# Side-chain swaps in an antibody Fv against an ABC transporter ATPase

The starting design is an antibody Fv modelled against a patch of helices and loops on the ATPase component of an ABC-type multidrug transport system from Dictyoglomus thermophilum. All structures and binding effects here are computational predictions, not measurements.

Target sequence: MGGERNLYTRLSAIENLEYFADLYGVPYKNRKEKIKELLEIVGLPSNRLKDKVETYSKGMKQKLQIARGLINDPEIIFLDEPTIGLDPIGAREIRNIIKRLKNMKKPLFLRVITCRK

Starting design: VH: EVQLQESGPSLVKPSQTLSLTCSVTGDSATYLPLSWIRKFPGNKLEYMGYITSLGNTDYHPSLKSRISITRDTSKNQHYLQLSSVTTEDTATYYCANLGGIYWGEGTLVTVSA VL: DIVLTQSPATLSVTPGDSVSLSCRASQSIDKYLHWYQQKSHESPRLLIKYASQRLSGIPSRFSGSGSGTDFTLSINSVETEDFGMYFCQQDDGNSFTFGGGTKLEIK

This is the structural model for those sequences.
């Protein structure tokens, strides 16, 4: 997936996840709660969730890309260079999110791909 | 499961405003980002625009001056208005969710004098 | 604006033939291309998303390939139920555009 560049920058984080949920056939029942949970897991501030993604920092866009990758409850997610282009604080935040995802109850295999082969 | 149904007049005179309704049933319509698409005679499709769950809209550039997509969340209905129509606006009009999984049946609108 | 050009405009085939439908983008759209089928008197039906990902319930005789500017929908051994219009559609993150369509008809 070309994750980083597929965000709809004129849409908010909520609206982006709604679009991808539609495309992946995620049931409308419980969809709102699922989107809310994913956005909290990746640490996007609740006061930014309705802002257009074009106003997001690179780190915020990366958090949203991770949430997008989880929308259809995958067993395995590949993150292609998830900290590339982030300052040290942003990179640490992303690494902490990845650790949190690996520790969740659902079976989730997370492989950090430092370069795409 | 979501079901979509278009409704409105089948005949509109040139220079008038075309007004259609998309009724949404099933799961909550307030979270359904919804788009309008039309199919011209000759089997050409045009993506007209969409409205998000937050009420934000985006329109095809060629229609921007004439189109309005709105909604009434209390009625689970979405509305298309296209002003100043000509015979070139004759088409079958569809509403669909933004991801293109659920479509209405379509409604033919003819613009003629 | 991104223009999608589909060719041929019409394919006339016999059931059992294998066919390929082309969609070309005016600029690179990576893999952000989707394929729809529309039979007479029916609404469009999404077949393939992201160039090659077949939706659940779509027969395995349908496949998609390509990236960048050149994309192909292949139907291996066309069945009588496959006749109709086929459209490609791009969503590059900022716009949604349909191709002009290919009509698949019985010879």

HC and LC mark the binder's heavy and light chains, each numbered sequentially. HC CDR-H2 hydrogen-bonds to target E15 and E18 and forms a salt bridge with R10. CDR-H1 lies against target Y28 and K32, while CDR-H3 reaches Y19, D22 and Y28. The LC covers the target loop around N6 and Y8, along with Y19, L23 and Y24.

## LC K49→W

Framework residue LC K49 hydrogen-bonds to the backbone of target L23 and rests against L23 and Y24. With tryptophan, the variant ranks worse than the start and has no reliable pose. A rigid indole probably cannot reproduce lysine's flexible reach.

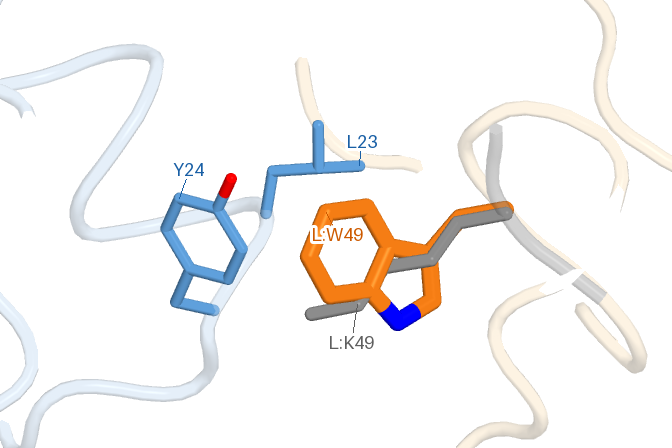
LC K49→W overlaid on the earlier pose, with the old side chain gray, the new one orange, and target L23 and Y24 blue. Each close-up shows one of several predicted models, with close polar atoms joined by dashes; the text follows the consensus of the predictions, so the two can differ.

## HC Y50→T

In CDR-H2, HC Y50 leans on target L11. Predicted binding is weaker with threonine. The complex cannot be placed confidently, but the short side chain may leave that leucine uncovered.

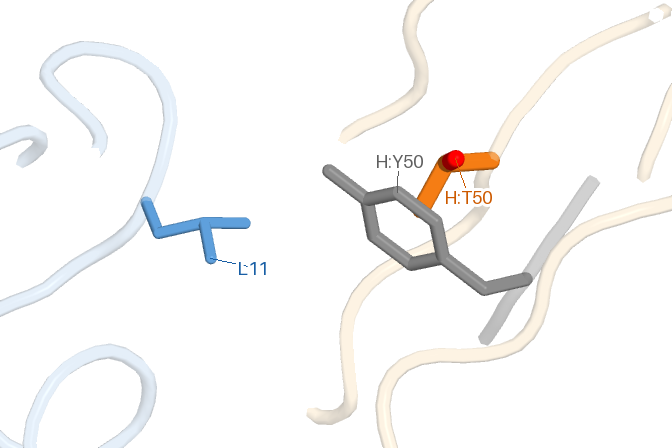
HC Y50→T beside target L11.

## HC Y31→H / LC D92→Y

HC Y31 packs against and hydrogen-bonds to target K32, whereas LC D92 has no stable contact. The pair ranks higher and becomes the incumbent, the design that later swaps build on.

HC H31 only grazes target K32, and LC Y92 makes no lasting contact. Elsewhere, LC Y32 gains a hydrogen bond to the target R5 backbone and packing against Y8. The benefit may be indirect, and neither swap can take sole credit.

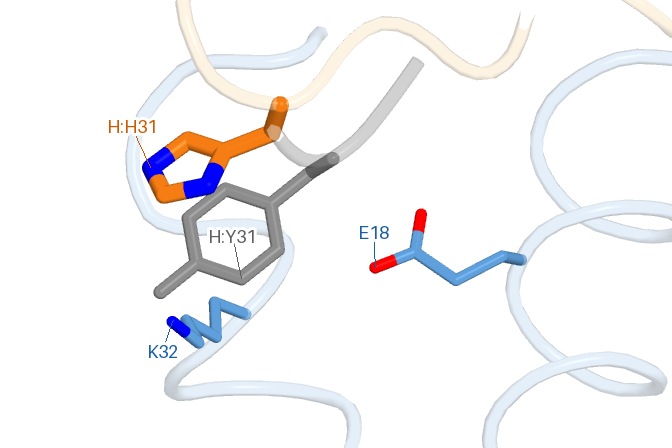
HC Y31→H with target E18 and K32.

## LC G93→R

LC G93, in CDR-L3, hydrogen-bonds through its backbone to target R10. Arginine is expected to hurt. No dependable pose emerges; added bulk or a positive charge near target R10 could be responsible.

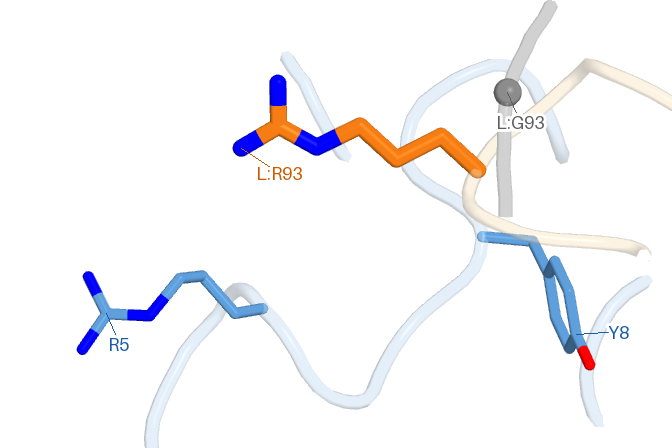
LC G93→R overlaid on the earlier pose, near target R5 and Y8.

## HC N56→Y

The CDR-H2 residue HC N56 hydrogen-bonds to target E15. The tyrosine variant ranks far lower, and its placement is uncertain. A compact amide likely suits this carboxylate better than a long aromatic does.

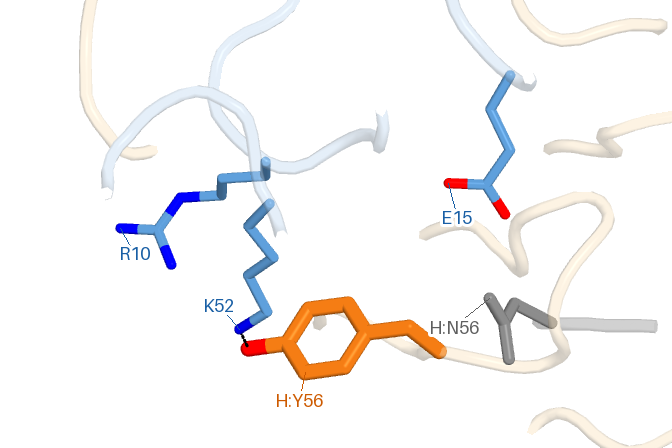
HC N56→Y among target R10, E15 and K52.

## LC Y32→N

In CDR-L1, LC Y32 hydrogen-bonds to the target backbone at R5 and N6 and lies against N6 and Y8. Predicted binding is much stronger with asparagine, and this variant becomes the incumbent.

LC N32 hydrogen-bonds to target N6 and Y8. In this setting, a small polar group may meet the loop more comfortably than a ring.

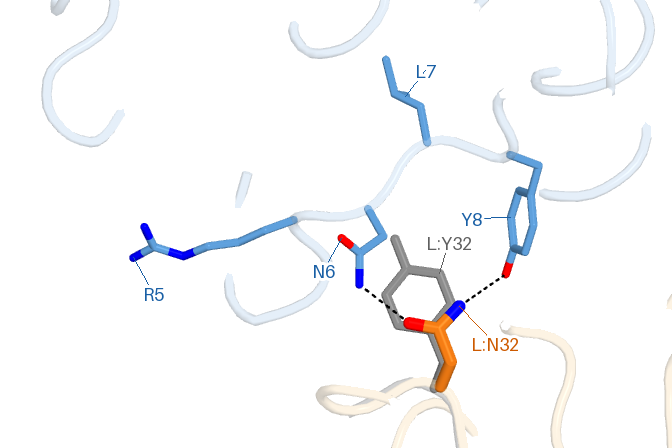
LC Y32→N along target R5, N6, L7 and Y8.

## HC L32→W

HC L32, in CDR-H1, sits against target Y28. Tryptophan is expected to hurt badly. With no trustworthy pose to inspect, crowding around that tyrosine is only a plausible guess.

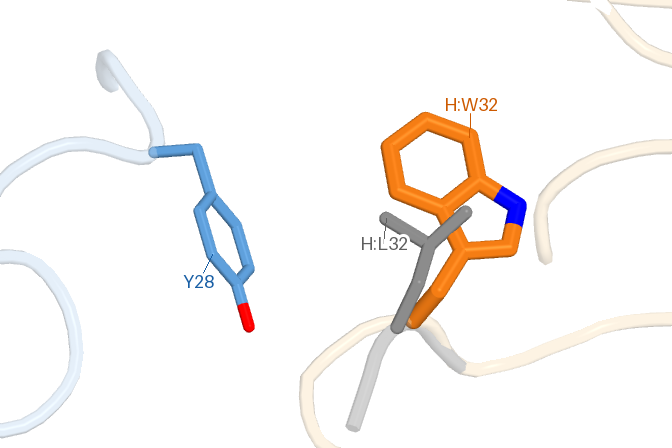
HC L32→W next to target Y28.

## HC G99→S / LC Y50→N

The backbone of HC G99 hydrogen-bonds to target D22, while LC Y50 contacts target E4 and L23 and hydrogen-bonds to Y8. This variant ranks far worse than the incumbent.

HC S99 now meets target Y19, and LC N50 merely brushes L23. The HC L98 backbone bond to target D22 disappears, as do the contacts of HC N97 and Y102 with target Y28. Serine may reshape CDR-H3 while asparagine removes aromatic packing, but their effects cannot be separated.

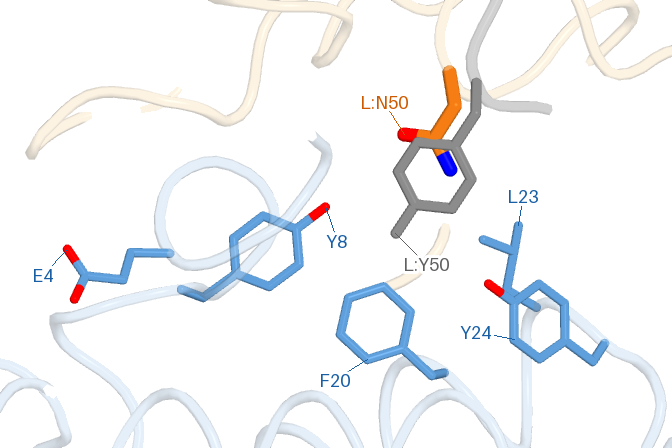
LC Y50→N with target E4, Y8, F20, L23 and Y24.

## HC Y50→L / HC N56→E

In the incumbent, HC Y50 lightly touches target R10 and L11, and HC N56 still bonds to E15. Predicted binding is far weaker after the double swap, with no well-defined pose. Glutamate would put negative charge beside target E15, and losing the ring may add to the cost.

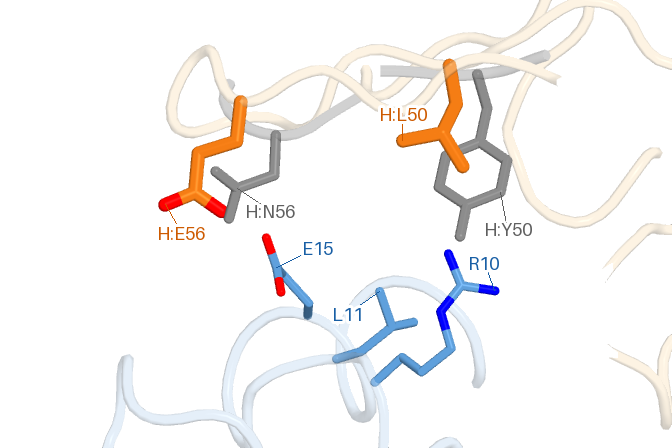
HC Y50→L / HC N56→E overlaid on the earlier pose, with target R10, L11 and E15.

## HC D27→V

HC D27, in CDR-H1, now makes only glancing contact with target Y28. Valine ranks much lower. It finds no steady partner, the pose shifts, and HC L98 loses its backbone bond to target D22. The faint original contact does not explain so large an effect.

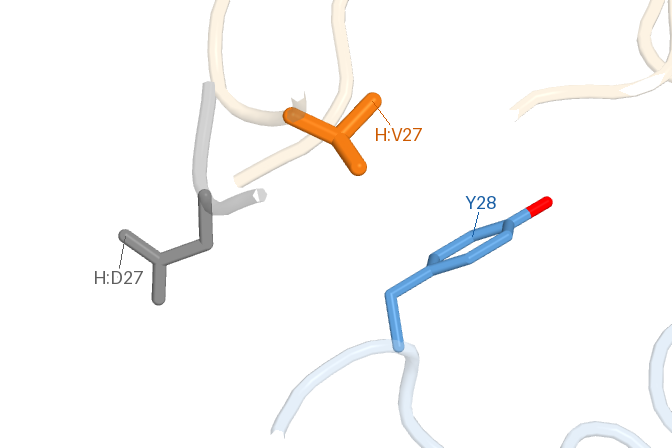
HC D27→V near target Y28, with the old binder overlaid on the new pose.

## HC P33→H

Also in CDR-H1, HC P33 skims target E18 and D22. Histidine is expected to help, and the swap is carried forward.

HC H33 hydrogen-bonds to the target E15 backbone and packs against E15 and Y19. HC H31 now engages target E18, and the HC T30 backbone bonds to target K32. In exchange, HC L32 and N97 lose their interactions with target Y28, and HC S53 its bond to E18. The closer fit to the helix apparently outweighs these losses.

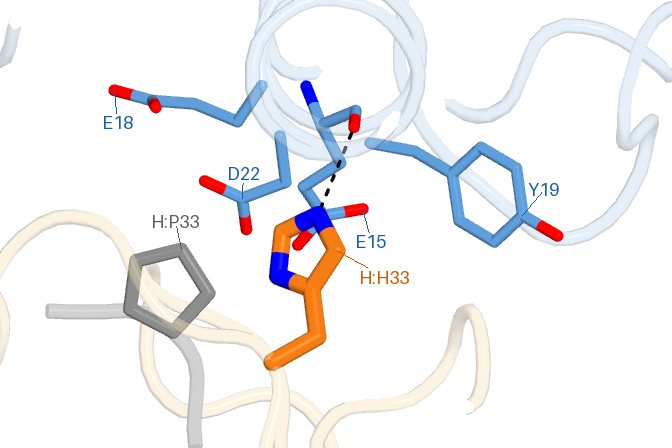
HC P33→H with target E15, E18, Y19 and D22.

## HC D27→N / HC Y50→D

HC D27 grazes target Y28, and HC Y50 rests on target L11. Together the swaps rank far worse than the new incumbent.

HC D50 forms a salt bridge with target R10, and some neighbouring contacts appear, but the bonds from HC T30 to target K32 and HC H31 to E18 vanish. The result fits a preference for tyrosine at HC 50, although HC N27 may share the blame.

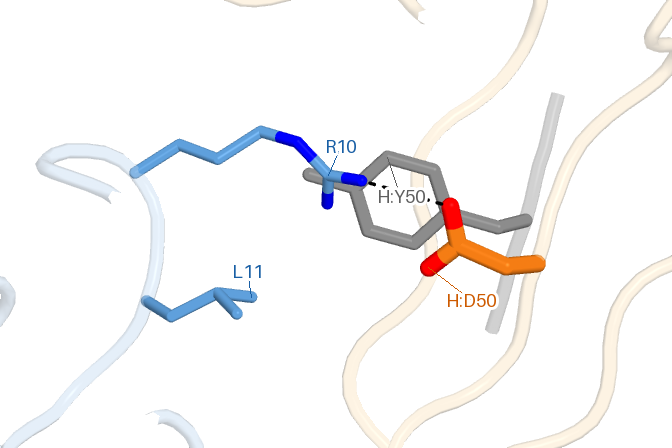
HC Y50→D beside target R10 and L11.

## HC L54→E / LC N32→Y

HC L54 nestles against target I14, E15 and K50, while LC N32 now scarcely reaches N6 and Y8. Predicted binding is essentially unchanged, so the incumbent stays.

HC E54 gives up target I14 but forms a salt bridge with K50. LC Y32 bonds to the target backbone at R5 and L7 and covers R5, N6 and Y8. The swaps may offset each other, or asparagine's earlier advantage may have faded as its contacts loosened.

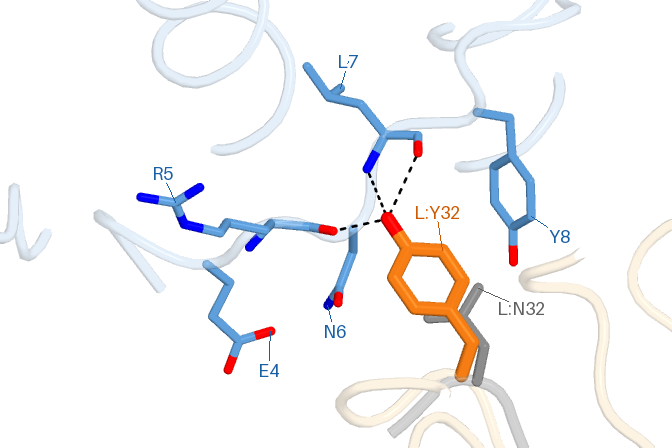
LC N32→Y along the target stretch from E4 to Y8.

## HC N97→K

In CDR-H3, HC N97 retains only a light touch on target D22. The lysine variant ranks lower.

HC K97 makes a salt bridge with target D22 and a hydrogen bond to Y28. HC D27 also bonds to target Y28 but comes close to the like-charged D22, while HC V2 and S28 lose their packing on Y28. Those costs probably exceed the gains.

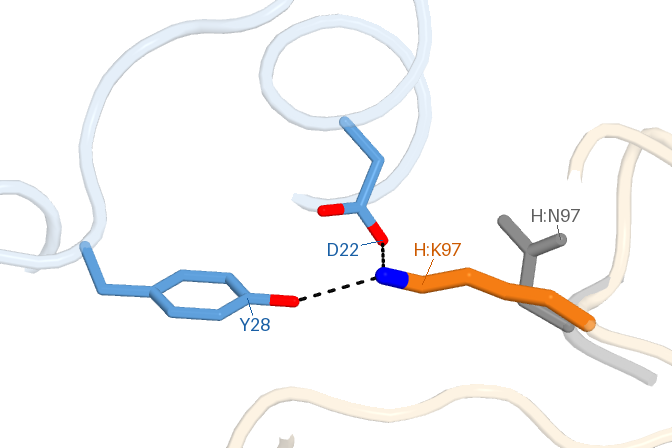
HC N97→K with target D22 and Y28.

## HC S53→R

HC S53, in CDR-H2, sits just within reach of target E15 and E18. Arginine is expected to hurt.

It pairs with target E18 but approaches the positive K32. HC H31 loses its hold on target E18, and HC T30 its bond to K32. Despite gains elsewhere, including a salt bridge from LC D30 to target R5, arginine seems to displace a better arrangement.

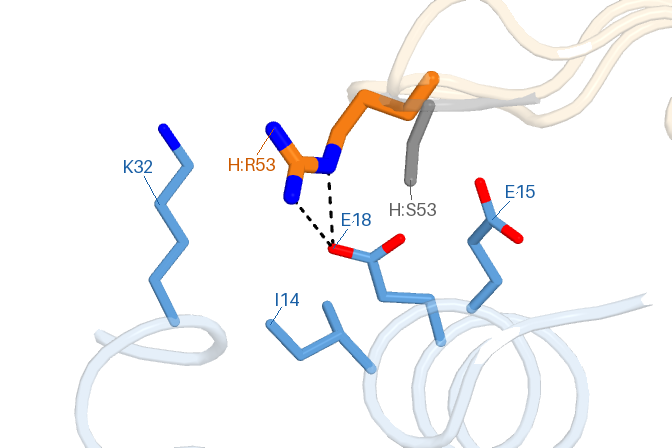
HC S53→R among target I14, E15, E18 and K32.

## LC N94→Q

LC N94, in CDR-L3, lies against target R10. Glutamine ranks about level with the incumbent and is not kept. The longer amide hardly touches target R10, suggesting that this packing matters little.

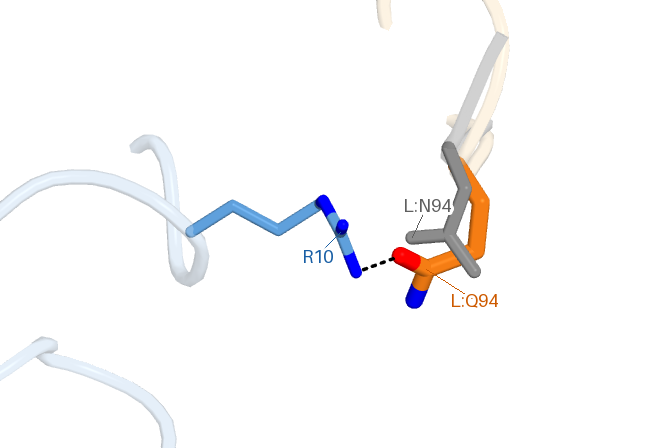
LC N94→Q beside target R10.

## The resulting design: HC Y31→H / HC P33→H / LC Y32→N / LC D92→Y

The best design carries these four swaps. It ranks far higher than the start, and its interface is confidently predicted.

Final design: VH: EVQLQESGPSLVKPSQTLSLTCSVTGDSATHLHLSWIRKFPGNKLEYMGYITSLGNTDYHPSLKSRISITRDTSKNQHYLQLSSVTTEDTATYYCANLGGIYWGEGTLVTVSA VL: DIVLTQSPATLSVTPGDSVSLSCRASQSIDKNLHWYQQKSHESPRLLIKYASQRLSGIPSRFSGSGSGTDFTLSINSVETEDFGMYFCQQDYGNSFTFGGGTKLEIK

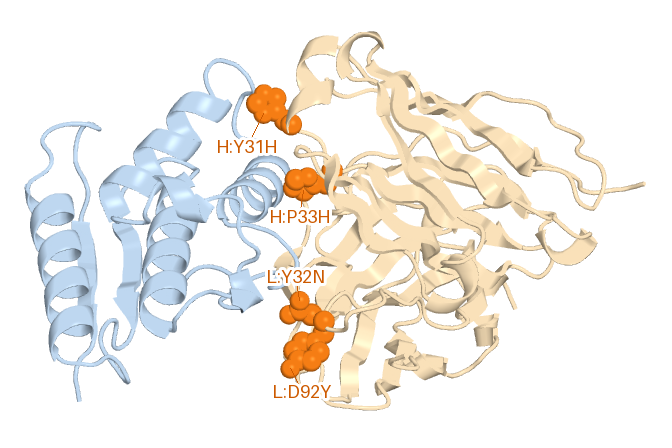
The whole final complex, with the target pale blue, the binder pale orange, and side chains that differ from the start as orange spheres.

## What this target wants

Along the acidic target helix, the predictions favor modestly sized hydrogen-bonding groups: HC H33, T52 and N56 at target E15, and HC H31 at E18. Packing surrounds them, with HC Y50 on target L11, HC L54 on I14 and HC L98 on Y19.

On the other chain, LC Y50 and D91 hold target Y8, and slender LC K49 reaches target Y19 and L23. Asparagine at LC 32 brings a large predicted gain, though perhaps only in some backgrounds.

The predictions disfavor bulky replacements at HC 32, HC 56, LC 49 and LC 93, and every variant that gives up HC Y50 or D27 ranks worse. They also argue against adding charge simply to make a salt bridge: none of the variants that do so ranks higher, and each sacrifices existing contacts.